# Reshaping a minibinder for procollagen-proline 4-dioxygenase

The surface this binder covers lies mainly near the C-terminus of a flowering-plant procollagen-proline 4-dioxygenase, where short helices and loops display aromatic, aliphatic and charged side chains. The 73-residue minibinder lays two helices across it.

Target sequence: MSRVLCFLLFLVLIIQTDEVQSSYAGSASSIINPSKVKQISWIPRAFVYQGFLTDLECDHLISLAKSELKRSAVADNLSGDSQLSDVRTSSGMFISKNKDPIVSGIEDRISAWTFLPKENGEDIQVLRYEHGQKYDPHYDYFADKVNIVQGGHRLATVLMYLTNVTKGGETVFPEAEEPPRRRGSKKSSDLSECAKKGIAVKPRRGDALLFFSLDTNAIPDTNSLHAGCPVLEGEKWSATKWIHVDSFDKIVGAGGGCSDQHDSCERWASLGECTNNPVYMVGSSDLPGYCRKSCKACL

Starting binder: MLSREEIIEILRFIRDRAREAISAAMEALEELEDRRGGEAESEEERELREMISALSEIILAIQSVIRELRRRR

The two are predicted to dock like this:
């Protein structure tokens, strides 16, 4: 008994010390400068943050990716299996969450900017586009039930540009609604023909694009259709953080909101177990019980 | 050295085994109650209830640690 208690107290002390140091080390990297953020679209909600990454951070992500690049796979909306496709012809790899202090600092800054929990994010995907490579028009939200098992729908995307691209490589939203007052009548001839098809973002090293694939009611936003325009001169490196509606660290099952998960829940509730055994029957917001419906613990 | 996330996953594994044990204990209680037909509670039934209580305390302690690990991110 006392040896187990001493061991548990020791583990708690170690955990607390690590958390304090980690929290302190991460706070400076999470500073957001709102004056560098510009909203570029109302529907879908889309924002550009100028200089979101430093040159060192851009080089770090490229360095992590260079030796392990593979032709990227496109998620299969019907089966949930990743497959190679003509839709996205870039090369890519995934950087594990919290890979190192620099990656963790970038992930903290994304959370600070988006106000979304780090747990809801996927691994960062680094993509390299060579001349002629593209990503055809697509949505980031899923149309099938298989890809939403882990964390639900993708709610938001943070696309970080790691290089300048001489010509092409823009991100374009062909279905986005233009602002009521357009800044200037004509856009620069620097845009590729692909980019002229909608609201476009030129890839500038260190800039980040935030856009939402769901509307404010958590319904898929069909105006969020977007594409990576072909690279016409130079090469494009980008890093993408996909952020889900729920924790990506858990599998979200059917009936997770208001349901009973045992055939005997109604009987146990009638016998008073909702009061006698509240941890199992009712639980809490971060660990829902097995019999929440029968215990009338749903909102 | 274990990461914060790896520690959380170990704690979740332990917690989930405790929840499964409570489920099994509640099923056993239900079977024992059915067999005795409303007579006085047996010593075995009391032992199962004590086990459920102890497992519930372990689950609450684990969730407290997990919440603390997540708050500092």
């Amino acid at each position: 008994m006392s040896r187990v208690l001493c061991f548990l107290l020791f583990l708690v002390l170690i955990i607390q010390t690590d958390e304090v140091q980690s929290s302190y080390a991460g706070s400076a990297s999470s500073i957001i400068n709102p004056s560098k953020v510009k909203q570029i679209s109302w529907i879908p909600r889309a924002f550009v943050y100028q200089g979101f990454l430093t040159d060192l951070e851009c080089d770090h992500l490229i360095s992590l990716a260079k030796s392990e690049l593979k032709r990227s796979a496109v998620a299969d909306n019907l089966s949930g299996d990743s497959q190679l496709s003509d839709v996205r012809t870039s090369s890519g790899m995934f950087i594990s969450k919290n890979k190192d202090p620099i990656v963790s600092g970038i992930e903290d800054r994304i959370s600070a900017w988006t106000f979304l929990p780090k747990e809801n994010g996927e691994d960062i995907q680094v993509l390299r586009y060579e001349h002629g490579q593209k990503y055809d028009p697509h949505y980031d939200y899923f149309a099938d039930k298989v890809n939403i098992v882990q964390g639900g729908h993708r709610l938001a995307t943070v696309l970080m540009y790691l290089t300048n691209v001489t010509k092409g490589g823009e991100t374009v939203f062909p279905e986005a609604e233009e602002p009521p007052r357009r800044r200037g009548s004509k856009k620069s001839s620097d845009l590729s023909e692909c980019a002229k098809k909608g609201i476009a973002v030129k890839p500038r090293r260190g800039d980040a694009l935030l856009f939402f694939s769901l509307d404010t009611n958590a319904i898929p936003d069909t105006n969020s259709l977007h594409a990576g325009c072909p690279v016409l001169e130079g090469e494009k490196w980008s890093a993408t953080k996909w952020i889900h509606v729920d924790s990506f660290d858990k599998i979200v099952g059917a009936g997770g909101g208001c349901s009973d998960q045992h055939d005997s829940c109604e009987r146990w509730a009638s016998l008073g177990e909702c009061t006698n055994n509240p941890v199992y029957m009712v639980g809490s917001s971060d660990l829902p019980g097995y019999c929440r419906k029968s215990c009338k613990a749903c909102l | 050295m274990l990461s914060r996330e790896e520690i959380i996953e170990i704690l979740r594994f332990i917690r989930d085994r405790a929840r499964e044990a409570i489920s099994a204990a509640m099923e056993a209680l239900e079977e024992l109650e059915d067999r005795r037909g409303g007579e006085a509670e047996s010593e075995e039934e009391r032992e199962l209830r004590e086990m459920i209580s102890a497992l519930s305390e372990i689950i609450l302690a684990i969730q407290s640690v997990i919440r603390e690990l997540r708050r500092r991110r």

Every structure here, like every gain, loss or unchanged outcome, is computed rather than measured. Each mutant is made from, and compared with, the current lead, initially the starting binder. Below, residues numbered up to 73 are the binder's, and higher numbers are the target's.

## 1. R15L and E68Q

Binder R15 rests against target L287, while E68 has no steady partner. What do R15L and E68Q do?

Result: Computed binding is essentially unchanged, and the lead stays. L15 still meets L287, suggesting that this contact needs hydrocarbon more than charge.

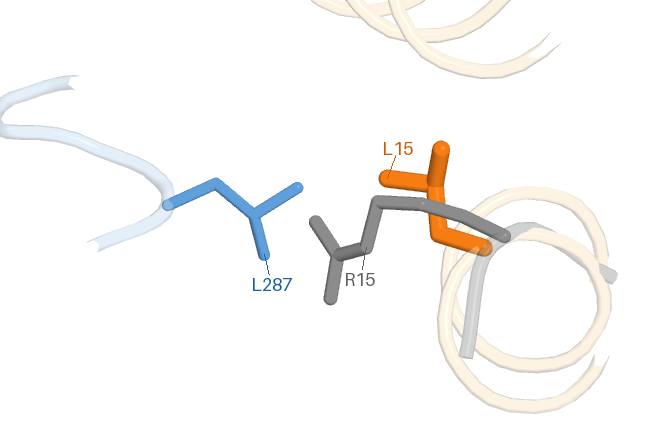
R15L beside target L287, with the old side chain gray, the new one orange and the target blue. Each close-up shows one of several predicted models, with close polar atoms joined by dashes; the text follows the consensus of the predictions, so the two can differ.

## 2. I59Q and E68N

I59, on the second helix, packs against target V279. How does I59Q fare alongside E68N, which lies off the interface?

Result: The mutant underperforms in silico. Q59 leaves V279 and only grazes L287, and N68 makes no lasting contact. A polar amide is probably a poor partner for these aliphatic side chains.

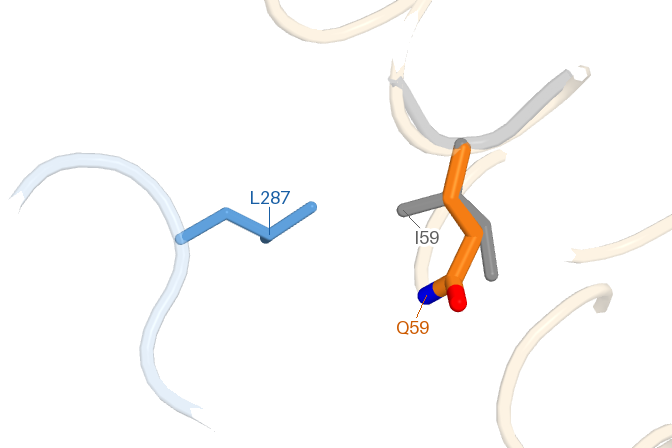
I59Q near target L287.

## 3. R19Y and M26E

R19 touches target L287 and Y290 and hydrogen-bonds to the P288 backbone; M26 lies against W268 and E273. What follows from R19Y with M26E?

Result: Computed binding drops sharply, and the binder cannot be placed reliably. E26 may be repelled by E273, or the rigid tyrosine may fit badly.

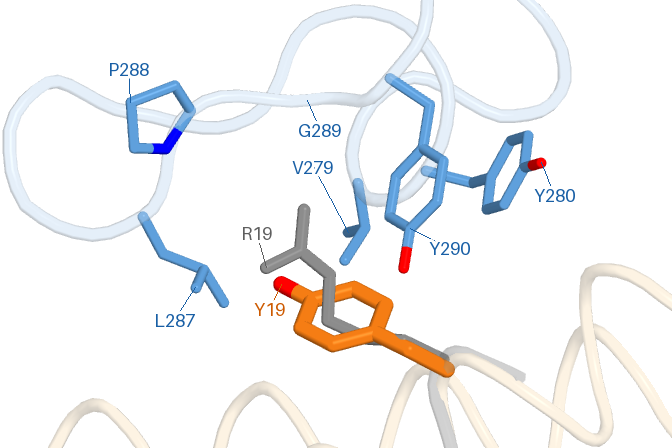
R19Y overlaid on the earlier pose, near target Y280, L287, P288 and Y290.

## 4. M26Q and E30Q

E30 forms a salt bridge with target R267 and a hydrogen bond with S264, one helical turn from where M26 meets W268. What about M26Q with E30Q?

Result: The pair is predicted to be very harmful, leaving no dependable pose. Position 26 has again become polar, which may spoil its aromatic packing, though its effect is not isolated.

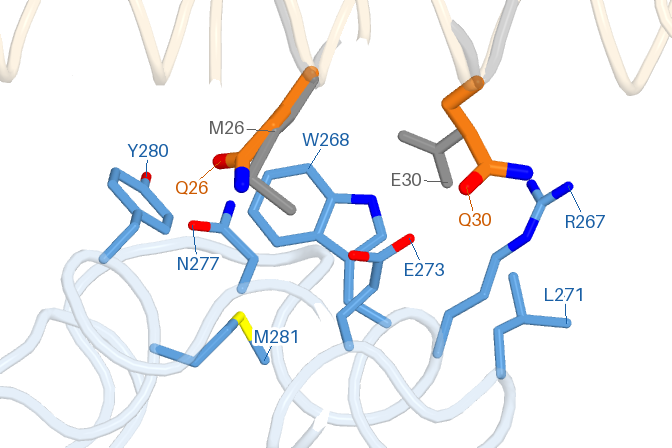
M26Q and E30Q overlaid on the earlier pose, near target R267, W268, E273 and Y280.

## 5. E27F and R67V

E27 hydrogen-bonds to target H262, and R67 pairs with D286. How do E27F and R67V affect the design?

Result: They are predicted to impair binding. F27 packs against H262 and W268, but V67 hardly reaches D286, and binder Q63 also loses its hydrogen bond there. The new packing apparently fails to repay the lost polar contacts.

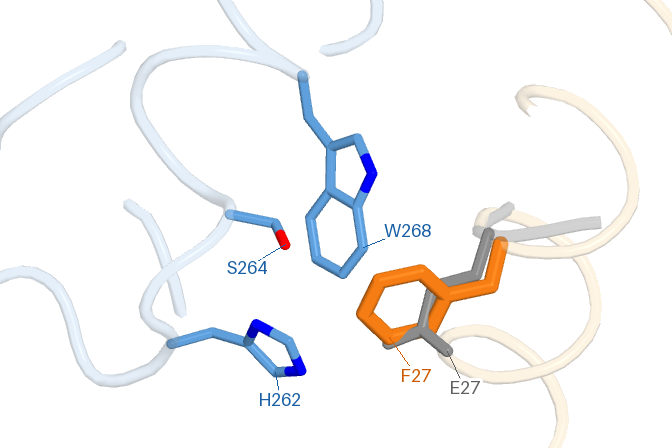
E27F with target H262, S264 and W268.

## 6. I52T

I52 just brushes target N277. What does the smaller, polar side chain of I52T do?

Result: It is predicted to be harmless, but is not kept. T52 hydrogen-bonds to N277 while the pose shifts, and binder S23 and E27 lose their bonds to Y280 and H262. Gains and losses may cancel.

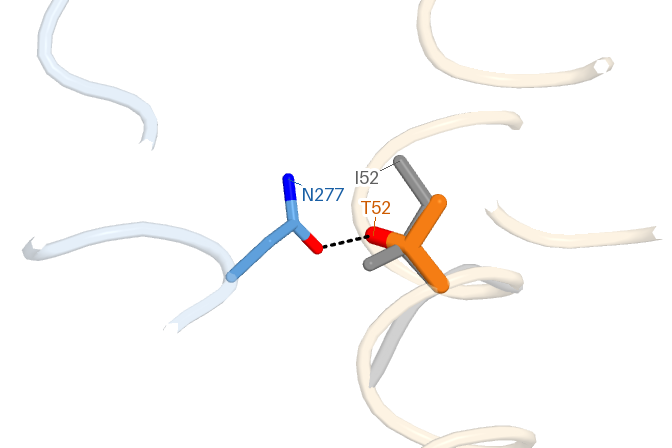
I52T beside target N277.

## 7. Q63W and L69R

Q63 hydrogen-bonds to target D286 and leans on L287; L69 has no stable target contact. What happens with Q63W and L69R?

Result: Computed binding goes down, and the pose becomes uncertain. Tryptophan may be too bulky here, although L69R could also contribute.

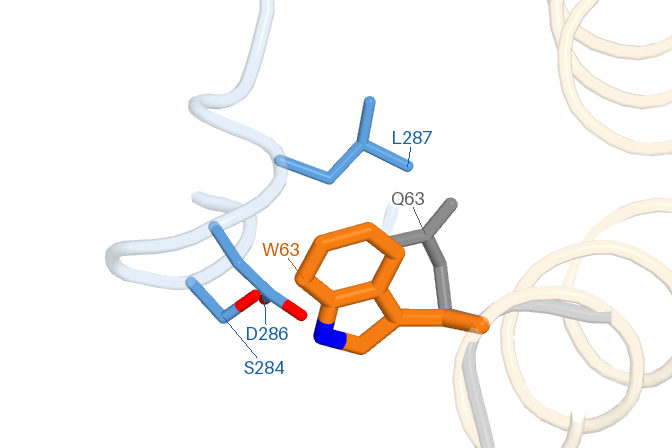
Q63W overlaid on the earlier pose, near target S284, D286 and L287.

## 8. R49D and Q63P

R49 makes a salt bridge with target E273. What if R49D is combined with Q63P, at the D286 contact?

Result: This mutant underperforms badly in silico, with no trustworthy placement. Aspartate would face a like charge and proline tends to break helices, so either could be responsible.

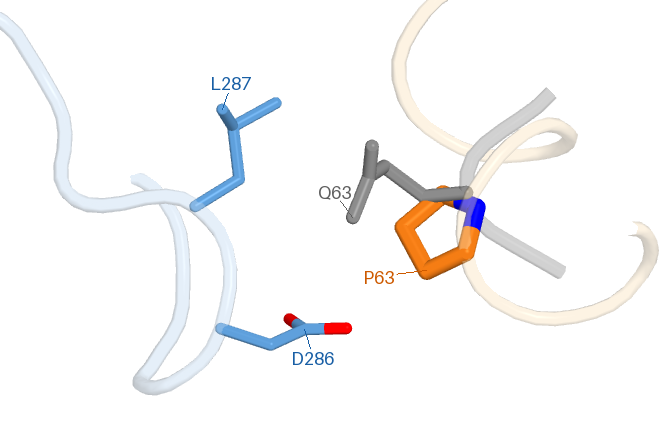
Q63P overlaid on the earlier pose, near target D286 and L287.

## 9. R15L and I59M

R15 contacts target L287, and I59 contacts V279. How does R15L perform with I59M?

Result: Predicted binding holds level, so the starting binder remains the lead. Both new side chains settle against L287. Set beside I59Q, this suggests that position 59 tolerates a new shape if it stays nonpolar.

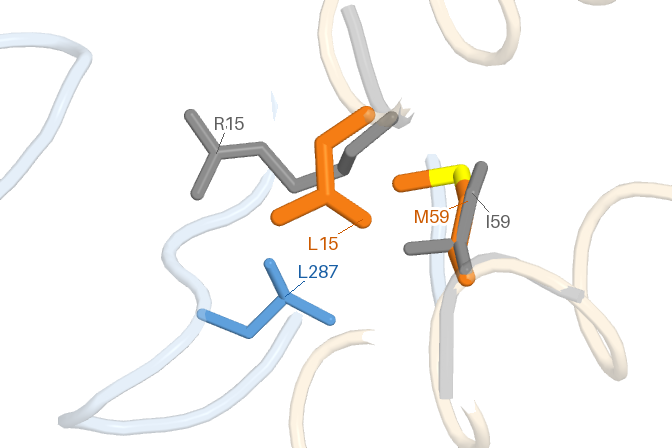
I59M and R15L around target L287.

## 10. D16Q and R72M

Neither D16 nor R72 steadily engages the target. Do D16Q and R72M matter?

Result: The pair is neutral in silico and is not retained. Q16 gains a hydrogen bond to Y290 and binder F13 reaches F115, while M72 stays unengaged. The added contacts bring no clear predicted benefit.

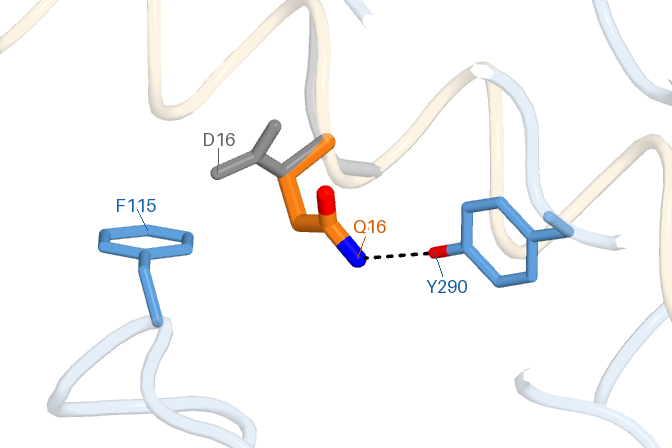
D16Q with target F115 and Y290.

## 11. E9R and S23A

S23 packs against target Y280 and hydrogen-bonds to it; E9 has no regular partner. What comes of E9R with S23A?

Result: The pair is predicted to improve binding and gives a new lead. A23 keeps the Y280 packing, R9 makes no steady contact, and binder E30 shifts from S264 to W268 and L271. A methyl group may suit this aromatic neighborhood better than a hydroxyl, though the charge reversal could also matter.

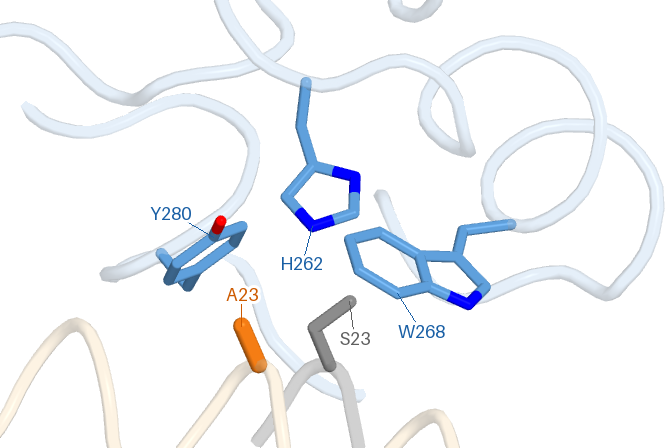
S23A among target H262, W268 and Y280.

## 12. S3Y and S56L

S56 sits against target V279, whereas S3 lies in a loop off the interface. How does the current lead respond to S3Y and S56L?

Result: Computed binding falls steeply, and no reliable pose emerges. A plausible cause is that leucine needs more room than position 56 offers.

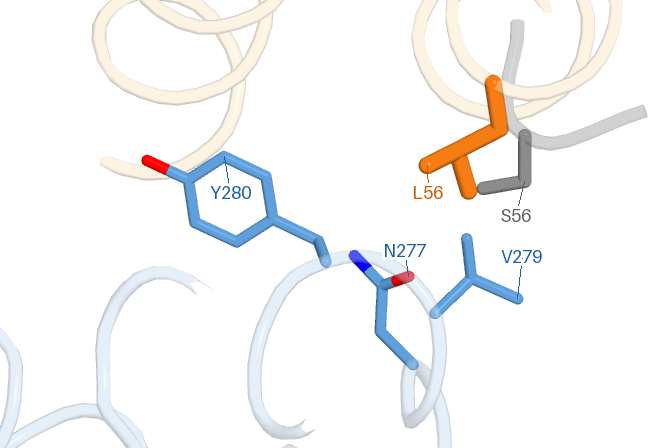
S56L near target N277, V279 and Y280.

## 13. E33Y and R73Q

E33, on the first helix, and the terminal R73 both lack steady target contacts. What is the effect of E33Y and R73Q?

Result: The mutant outperforms the current lead in silico and replaces it. Y33 takes over the L271 contact from E30, and binder D34 regains a salt bridge to R267. Q73 remains free, so the ring covering leucine is the likelier, though unproven, explanation.

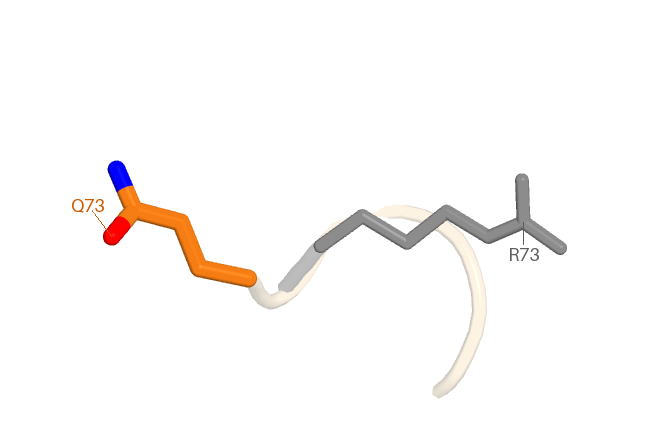
R73Q, with no target residue close enough to draw.

## 14. R19M

R19 lies along target L287 and Y290 and bonds to the P288 backbone. What does R19M do on its own?

Result: Computed binding goes up, making this the new lead. M19 gives up the hydrogen bond but nestles among V279, Y280, L287 and Y290. A flexible, uncharged chain probably fits this hydrophobic cluster without the cost of partly burying a charge.

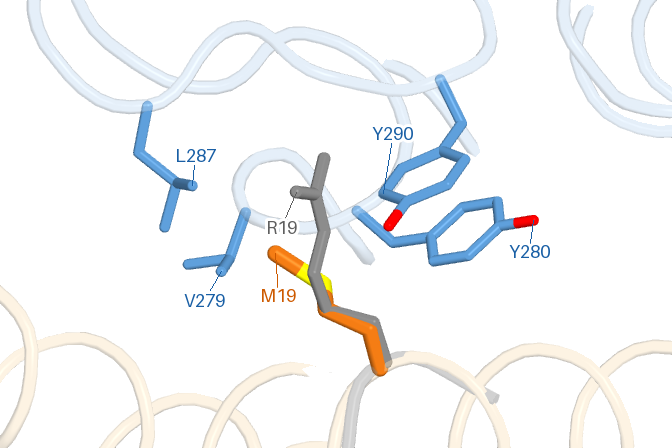
R19M among target V279, Y280, L287 and Y290.

## 15. R12K and E30A

E30 now pairs with target R267 and hydrogen-bonds to W268; R12 has no persistent contact. Where do R12K and E30A take the design?

Result: Together they are predicted to be helpful, and both are kept. A30 only skims R267 and L271, K12 stays unengaged, and binder E27 switches from H262 to S264. The contacts do not readily explain the gain.

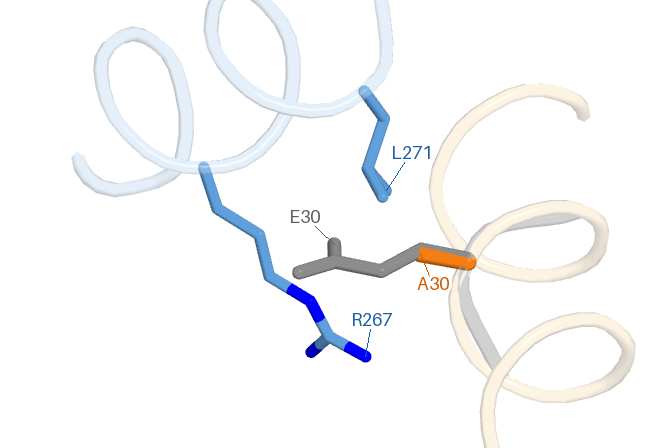
E30A near target R267 and L271.

## 16. M19V and E31Y

In the current lead, M19 touches target Y280, L287 and Y290, while E31 has no steady partner. How do M19V and E31Y compare?

Result: They are predicted to impair binding and are dropped. V19 keeps both tyrosine contacts but loses L287, and Y31 finds no partner. Valine is probably too short to span the cluster.

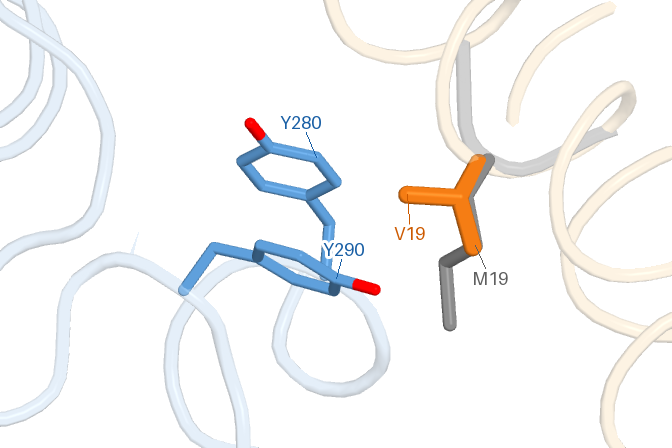
M19V beside target Y280 and Y290.

## The final design

The best design comes from mutant 15 and carries E9R, R12K, R19M, S23A, E30A, E33Y and R73Q. It far outperforms the starting binder in silico, with a confidently modelled interface.

Final sequence: MLSREEIIRILKFIRDRAMEAIAAAMEALAELYDRRGGEAESEEERELREMISALSEIILAIQSVIRELRRRQ

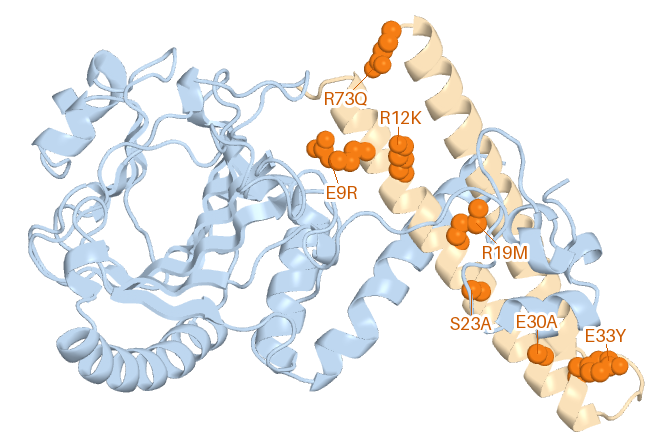
The final complex, with the target pale blue, the binder pale orange and side chains changed from the start as orange spheres.

## What does this target want from a binder?

The predictions favor nonpolar packing along the first helix: methionine at 19 against target Y280, L287 and Y290, a small residue at 23 facing W268 and Y280, and methionine at 26 against those same rings. Tyrosine at 33 extends this surface to L271. Of the retained substitutions, only R19M is tested alone.

On the second helix, they favor a small side chain at 56 and hydrophobic ones at 59 and 60, around target V279. Polar contacts border this core, with binder D34 meeting R267, R49 meeting E273, and Q63 and R67 meeting D286. Position 15 accepts arginine or leucine, and the salt bridge at 30 appears dispensable.

Judging from paired substitutions, the predictions disfavor polar residues at 26 or 59, valine or tyrosine at 19, bulk at 56 or 63, proline within the second helix, an acid facing E273, and loss of the D286 contacts.